# Minibinder designs against a Microbacterium WXG100 family type VII secretion target

Target sequence: MPHHVPPPDPVYGASDAWIADLVTSAIVIVREVVADLQVSVAALSALESRVSWEGPAARAFRSRADQLCGSGIQSADSLGAALDDLRTVRDRVWVILGDGGHG

Starting binder: KKRLKKLLKKVIKLVDEQQKRGERELEELVEEAEKLDNSDEAKPFYKKAKKLQYELGGSKFYKLKQILTKILDFLEKEDDQ

The predicted pose of the binder on its target:
């Protein structure tokens, strides 16, 4: 249910058709990266909250871990928004191929 | 088409910025983890941090940038001719 059949292989406008495949591949990769970031940040945050390390070195480590988790969340959010942009690119490329790919 | 190129450049810039920032911050975390006396207790953090490092700066980001650049090059050629 979460995945769909990929579009059929392009057989028309071969040089143009590979672009649609590349856009689809980019969307898949971004989706995978966002999901992996979310899982990894959640796992790291959970580990951080369970450890009661104290002292200057432990505080420095915790500060860096918080910074990394924040950056991971920010990256996941930003890449997630970029998926909308990539879907727009995919739709527009497909229209371009449908208009001129047979000519 | 101008909007498509603008969107692609935006995504490429975002991917590049996230990769460089994540790589830098992860390297700093790994260095701090190695300073901890309780290395056995820090080991699960280290393993998860390494996984996050791979996701932020690994081959997926480089492949993504290559793919997006190829798409951008295609759109630029279409505008020229």
């Amino acid at each position: 249910m979460p995945h769909h059949v990929p579009p059929p292989d392009p057989v028309y406008g071969a040089s143009d058709a590979w672009i649609a495949d590349l856009v689809t591949s980019a969307i898949v990769i971004v989706r995978e990266v966002v999901a992996d970031l979310q899982v990894s940040v959640a796992a790291l945050s959970a580990l951080e909250s369970r450890v009661s390390w104290e002292g200057p070195a432990a505080r420095a480590f915790r500060s860096r871990a918080d910074q990394l988790c924040g950056s991971g969340i920010q990256s996941a959010d930003s890449l997630g928004a970029a998926l909308d942009d990539l879907r727009t690119v995919r739709d527009r490329v497909w229209v371009i191929l449908g208009d001129g790919g047979h000519g | 088409k101008k909007r498509l190129k603008k969107l692609l450049k935006k995504v490429i810039k975002l991917v590049d910025e996230q990769q460089k920032r994540g790589e830098r911050e992860l390297e700093e975390l790994v260095e701090e983890a190695e300073k901890l006396d309780n290395s056995d207790e820090a080991k699960p953090f280290y393993k998860k941090a390494k996984k996050l490092q791979y996701e932020l700066g690994g081959s997926k980001f480089y492949k993504l940038k290559q793919i997006l650049t190829k798409i951008l090059d295609f759109l630029e050629k279409e505008d020229d001719q």

All structures and binding effects here come from computation, not from measurement.

## Design 1

Q: In the binder's second helix, Phe45 nestles among target Leu44, Leu47, Glu48, Val51, Trp53 and Phe61, while Phe74 touches target Asp16 and Ile19. Is F45T with F74L a good or bad idea for binding?

A: A bad idea; predicted binding drops sharply, and the start remains the running best. No reliable bound structure emerges. Threonine is probably too small and polar for that hydrophobic patch, though F74L may contribute.

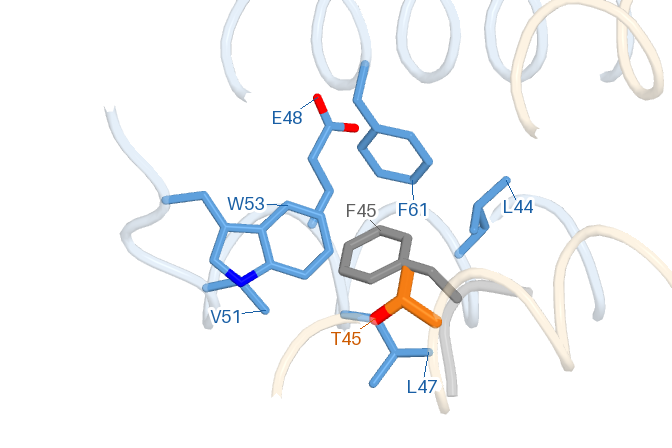
F45T laid onto the earlier pose near target Leu47, Trp53 and Phe61, with the old side chain gray, the new orange and target residues blue. The close-ups each come from a single predicted structure, whose polar contacts are dashed; the text goes by what most predictions agree on, which may be fewer bonds.

## Design 2

Q: The binder's first-helix Glu28 forms a salt bridge with target Arg64, and its loop residue Glu41 hydrogen-bonds to target Trp53. Is the E28K, E41V variant a poorer binder than the running best?

A: No, it is predicted to be about equivalent, and is not kept. Lys28 still touches Arg64, and Val41 meets target Val51 and Trp53. Either the lost polar bonds matter little or the new packing offsets them.

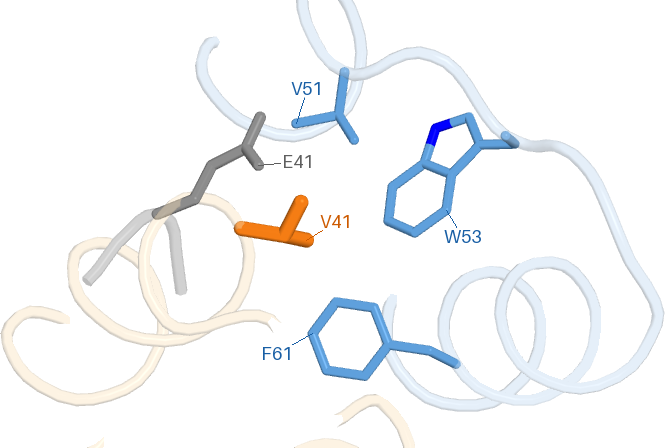
E41V beside target Val51, Trp53 and Phe61.

## Design 3

Q: Binder Gly22, in the first helix, grazes target Leu68. Glu55, in the second, hydrogen-bonds to target Ser40 but lies near the like-charged Asp36. How does the G22L, E55G variant bind compared with the running best?

A: Much more tightly, by prediction, so it becomes the running best. Leu22 reaches target Leu37 and Ser71, while Gly55 makes no lasting contact. Filling a gap and removing repulsion could both help; their shares are unknown.

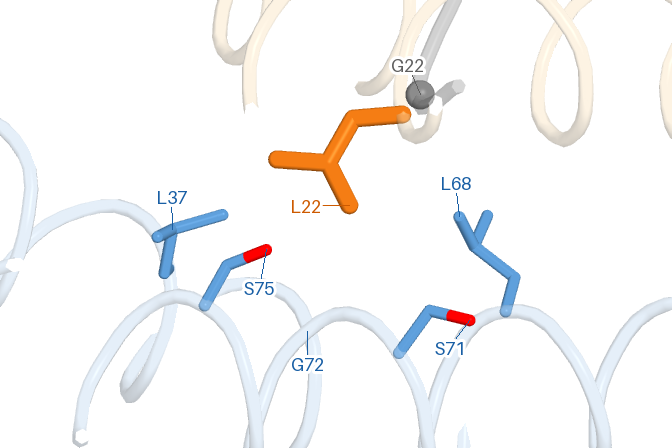
G22L among target Leu37, Leu68 and Ser71.

## Design 4

Q: Binder Leu7, early in the first helix, rests against target Asp85, Thr88 and Val89; Phe74 now touches target Trp18 and Ile19. Would I regret ordering L7R with F74M?

A: Not really; predicted binding is essentially unchanged, and the running best stands. Arg7 keeps leucine's contacts, presumably through its long stem, and adds a salt bridge to Asp85 without evident net benefit. Met74 retains Ile19.

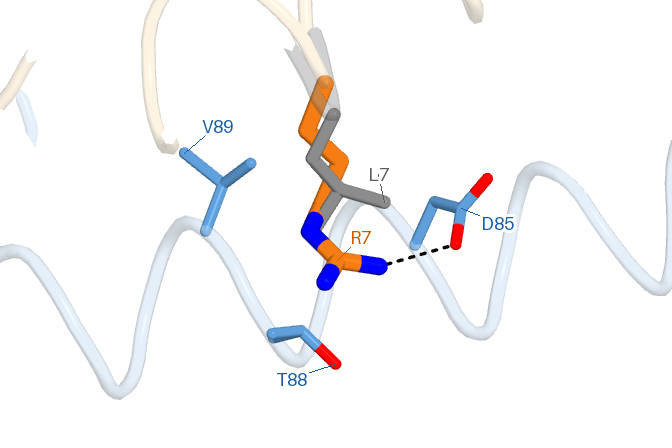
L7R beside target Asp85, Thr88 and Val89.

## Design 5

Q: Binder Glu28 pairs with target Arg64, and second-helix Lys60 with target Glu32 and Asp36. Does the E28N, K60H variant retain, exceed or fall short of the running best's binding?

A: It is predicted to fall short. Both residues still touch the target, but their salt bridges vanish. Since Design 2 tolerates losing the Glu28 bridge, the likelier cause is replacing lysine with shorter, mostly neutral histidine beside an acidic patch.

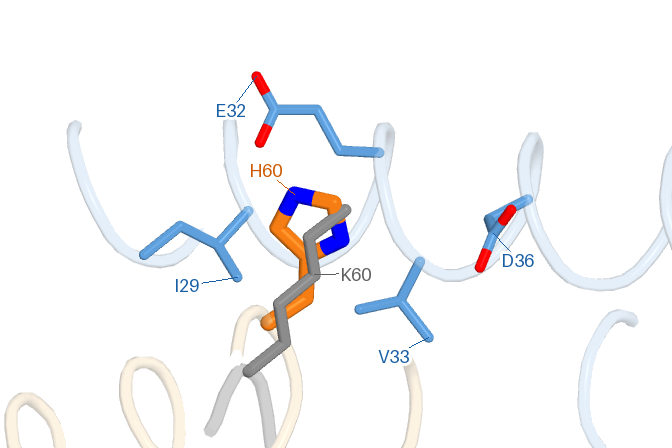
K60H near target Glu32, Val33 and Asp36.

## Design 6

Q: Binder Leu7 lies against target Asp85, Thr88 and Val89; first-helix Arg21 hydrogen-bonds to target Ser71, Gln74 and Ser75. Is L7W with R21Q affinity-enhancing, affinity-reducing or affinity-neutral?

A: Affinity-reducing, in the prediction. Trp7 only skims the surface, Gln21 bonds to Ser71 alone, and binder Lys10 loses its bridge to Asp85. An ill-fitting ring, a thinner hydrogen-bond network or both may be responsible.

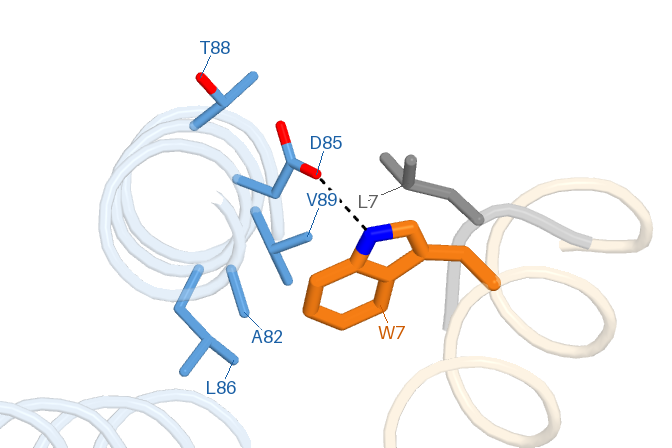
L7W near target Asp85, Thr88 and Val89.

## Design 7

Q: Binder Leu36, late in the first helix, contacts target Trp53, Ala57 and Phe61; second-helix Ile67 contacts target Leu22 and Ala26. Is L36A with I67F a good idea?

A: No; modelled binding drops steeply. Ala36 keeps only Trp53. Phe67 adds target Ser25 and Ile29, yet the binder's Leu4, Leu7 and Lys10 lose contacts. Shrinking Leu36 may leave a hollow, and the ring may shift the helices.

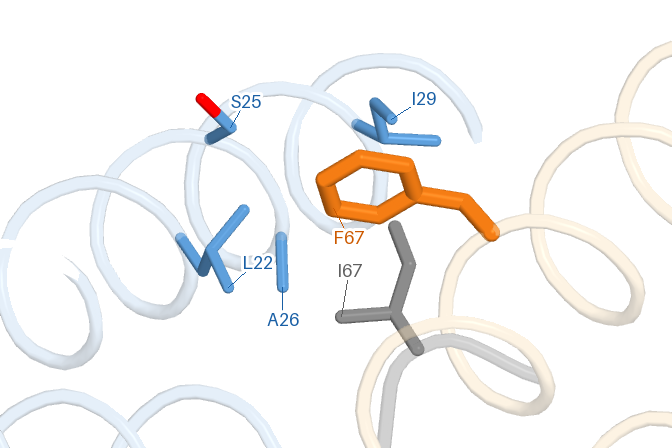
I67F against target Leu22, Ser25, Ala26 and Ile29.

## Design 8

Q: Binder Leu29, in the first helix, sits against target Phe61, Arg64 and Ala65. Is the L29K variant a poorer binder than the running best?

A: Yes, it is predicted to be poorer. Lys29 leaves that site for target Gln67, and binder Arg21 loses some hydrogen bonds. A positive charge probably fits badly in a largely hydrophobic site bordered by arginine.

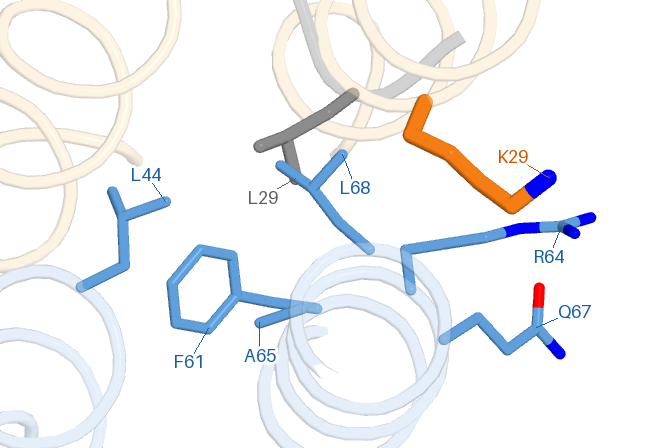
L29K near target Phe61, Arg64, Ala65 and Gln67.

## Design 9

Q: The binder's first-helix Glu25 touches target Gln67 and hydrogen-bonds to Ser71; Leu29 occupies the site beside target Phe61. How does the E25H, L29D variant bind relative to the running best?

A: More weakly, by prediction. His25 meets target Leu68 but lacks the hydrogen bond, and Asp29 holds no stable contact. Together with Design 8, this suggests position 29 dislikes either charge, although E25H may share the cost.

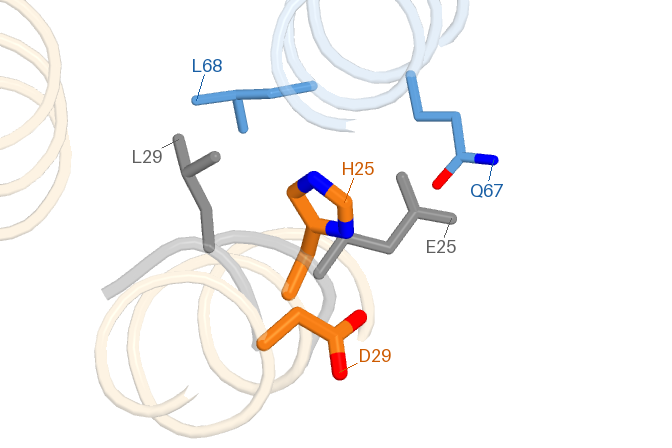
L29D and E25H near target Gln67 and Leu68, with the old binder laid onto the new pose.

## Design 10

Q: In the binder's second helix, Leu64 contacts target Ala26 and Val30, and Leu68 brushes target Ala26 and Leu86. Would I regret ordering L64Y with L68W?

A: Probably; predicted binding gets much worse, and no trustworthy complex forms. Large rings a helical turn apart plausibly overcrowd this face.

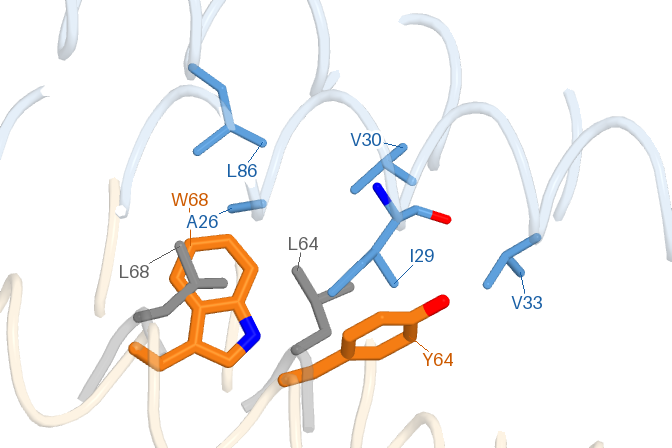
L64Y and L68W laid onto the earlier pose near target Ala26, Val30 and Leu86.

## Design 11

Q: Binder Leu14, in the first helix, touches target Ser78; Glu25 contacts target Gln67 and Ser71. Does the L14M, E25R variant retain, exceed or fall short of the running best's binding?

A: It retains the predicted binding and is not kept. Met14 adds target Leu79, while Arg25 adds Leu68 and preserves the Ser71 hydrogen bond. Position 25 seems to accept a long polar side chain of either charge.

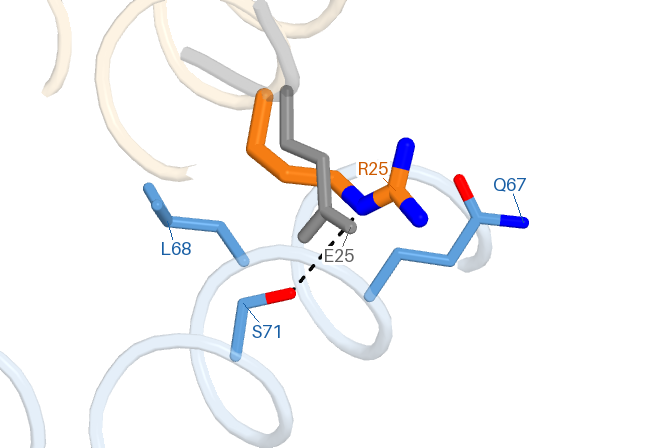
E25R beside target Gln67, Leu68 and Ser71.

## Design 12

Q: Binder Arg3, at the start of the first helix, has no persistent target contact; Leu64 meets target Ala26 and Val30. Is R3Y with L64F affinity-enhancing, affinity-reducing or affinity-neutral?

A: Strongly affinity-reducing, as modelled. Tyr3 grazes target Thr88 and Arg92. Phe64 adds target Leu86, but binder Gln18, Phe61 and Lys70 lose contacts. As in Design 10, a ring at 64 may be too bulky, though neither design isolates it.

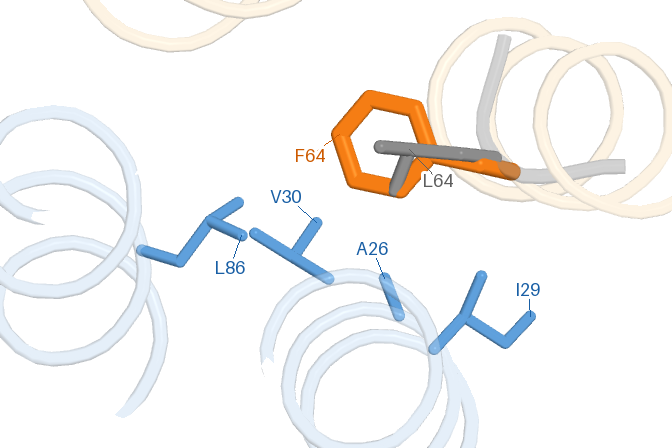
L64F among target Ala26, Val30 and Leu86.

## Design 13

Q: Binder Leu29 rests on target Phe61, Arg64 and Ala65. Is L29V a good or bad idea for binding?

A: A good idea; predicted affinity rises, making this the running best. Val29 keeps the same partners, while binder Phe45 trades target Val51 and Trp53 for Ala65. Unlike lysine and aspartate, valine stays hydrophobic, and its smaller size may let its neighbours settle better.

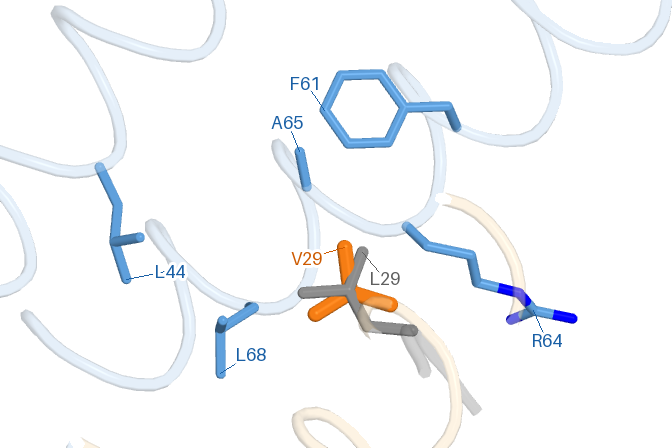
L29V against target Phe61, Arg64 and Ala65.

## Design 14

Q: In the binder's second helix, Pro44 touches target Leu47 and Phe61 touches target Val33. Is the P44D, F61V variant a poorer binder than the running best?

A: Yes, according to the prediction. Asp44 still meets Leu47, but Val61 scarcely reaches Val33, and binder Leu22 loses target Leu37. Reduced hydrophobic coverage is a likely cause, though a charge beside Leu47 could also hurt.

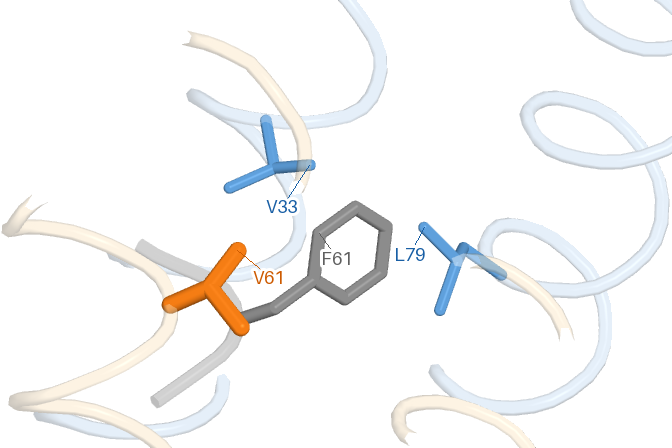
F61V near target Val33 and Leu79.

## Design 15

Q: The binder's first-helix Lys10 forms a salt bridge with target Asp85, and Leu14 touches target Ser78. How does the K10M, L14A variant bind compared with the running best?

A: About equally in the model, and it is not kept. Neither new residue holds a lasting contact, while binder Gln18 picks up Ser78. The original contacts appear dispensable.

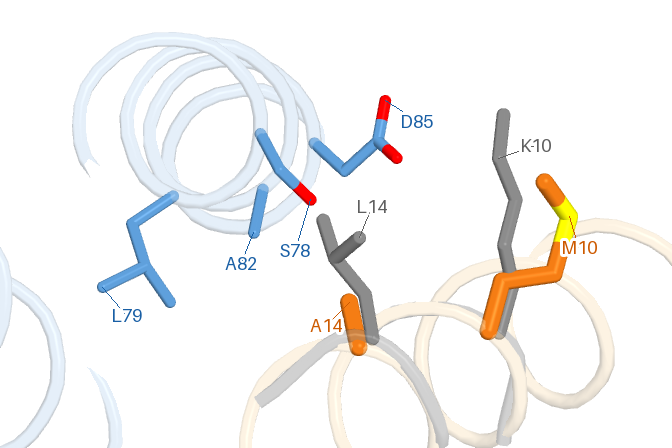
L14A and K10M near target Ser78 and Asp85.

## Design 16

Q: Binder Lys1, in the opening loop, touches target Ile96; Glu78, late in the second helix, lies near the like-charged target Asp16. Would I regret ordering K1M with E78I?

A: No; predicted binding improves, and this becomes the running best. Met1 keeps the Ile96 contact, and Ile78 lightly touches that residue too. Relieved repulsion, a more hydrophobic partner for Ile96 or both may explain the gain.

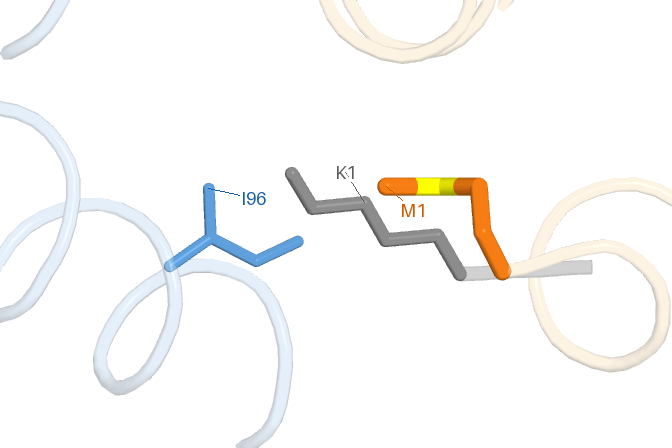
K1M beside target Ile96.

## Design 17

Q: In the binder's first helix, Leu4 contacts target Val89 and Arg92, and Val11 contacts target Ala82 and Leu86. Does the L4E, V11I variant retain, exceed or fall short of the running best's binding?

A: It is expected to retain it, and is not kept. Glu4 keeps leucine's partners and Ile11 adds target Asp85. Nearby Arg92 may make the negative charge tolerable.

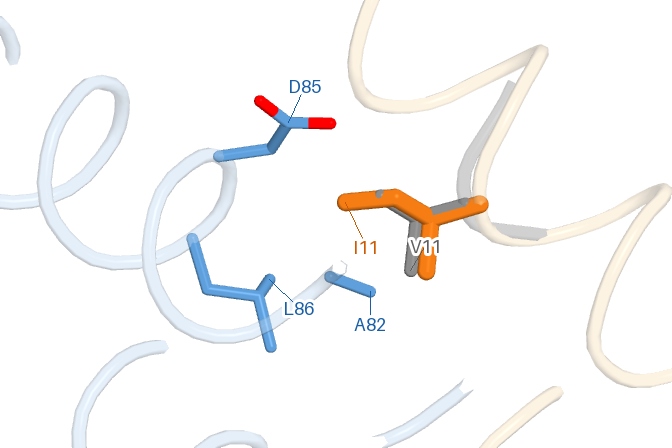
V11I beside target Ala82, Asp85 and Leu86.

## Design 18

Q: The binder's first-helix Glu32 lies against target Ala60, Phe61 and Arg64; loop residue Glu41 now touches target Val51 and hydrogen-bonds to Ser52. Is E32A with E41I affinity-enhancing, affinity-reducing or affinity-neutral?

A: Affinity-neutral by prediction, so the running best stands. Ala32 keeps only Phe61, while Ile41 contacts target Arg50, Val51 and Trp53. As in Design 2, packing seems able to replace hydrogen bonding at this loop.

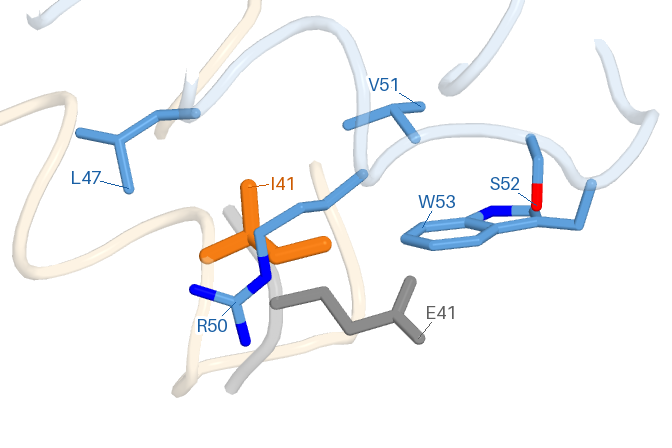
E41I beside target Arg50, Val51 and Trp53.

## What the target wants

The best is Design 16, carrying K1M, G22L, L29V, E55G and E78I, and predicted to bind far better than the start.

Final binder: MKRLKKLLKKVIKLVDEQQKRLERELEEVVEEAEKLDNSDEAKPFYKKAKKLQYGLGGSKFYKLKQILTKILDFLEKIDDQ

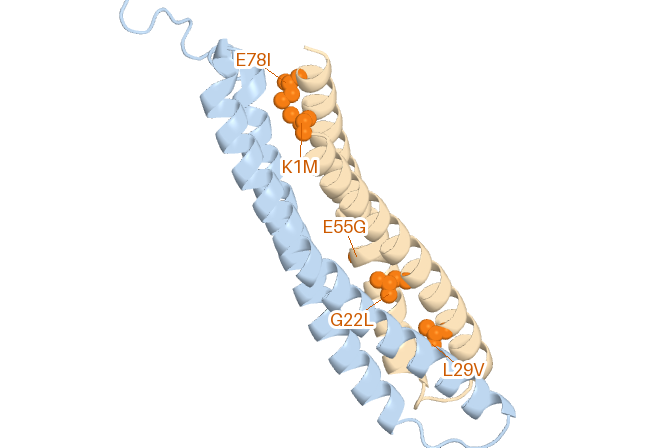
The final complex, with the target pale blue, the binder pale orange and side chains that differ from the start as orange spheres.

The predictions favor well-fitted hydrophobic side chains along both binder helices. Position 29 has the clearest evidence: valine beats leucine, which beats lysine. Paired substitutions also support leucine at 22, 36 and 64, phenylalanine at 45 and 61, and isoleucine at 67.

Among the binder's polar residues, they favor keeping Arg21 near target Ser71, Gln74 and Ser75, and Lys60 near target Asp36. The gains include methionine at 1 and the removal of glutamates at 55 and 78, which lie near target aspartates. Binder positions 4, 10, 14, 32 and 41 appear forgiving.

The predictions disfavor charge at binder position 29 and, less certainly, shrinking positions 36, 45 or 61 or introducing aromatic rings at 7, 64, 67 or 68.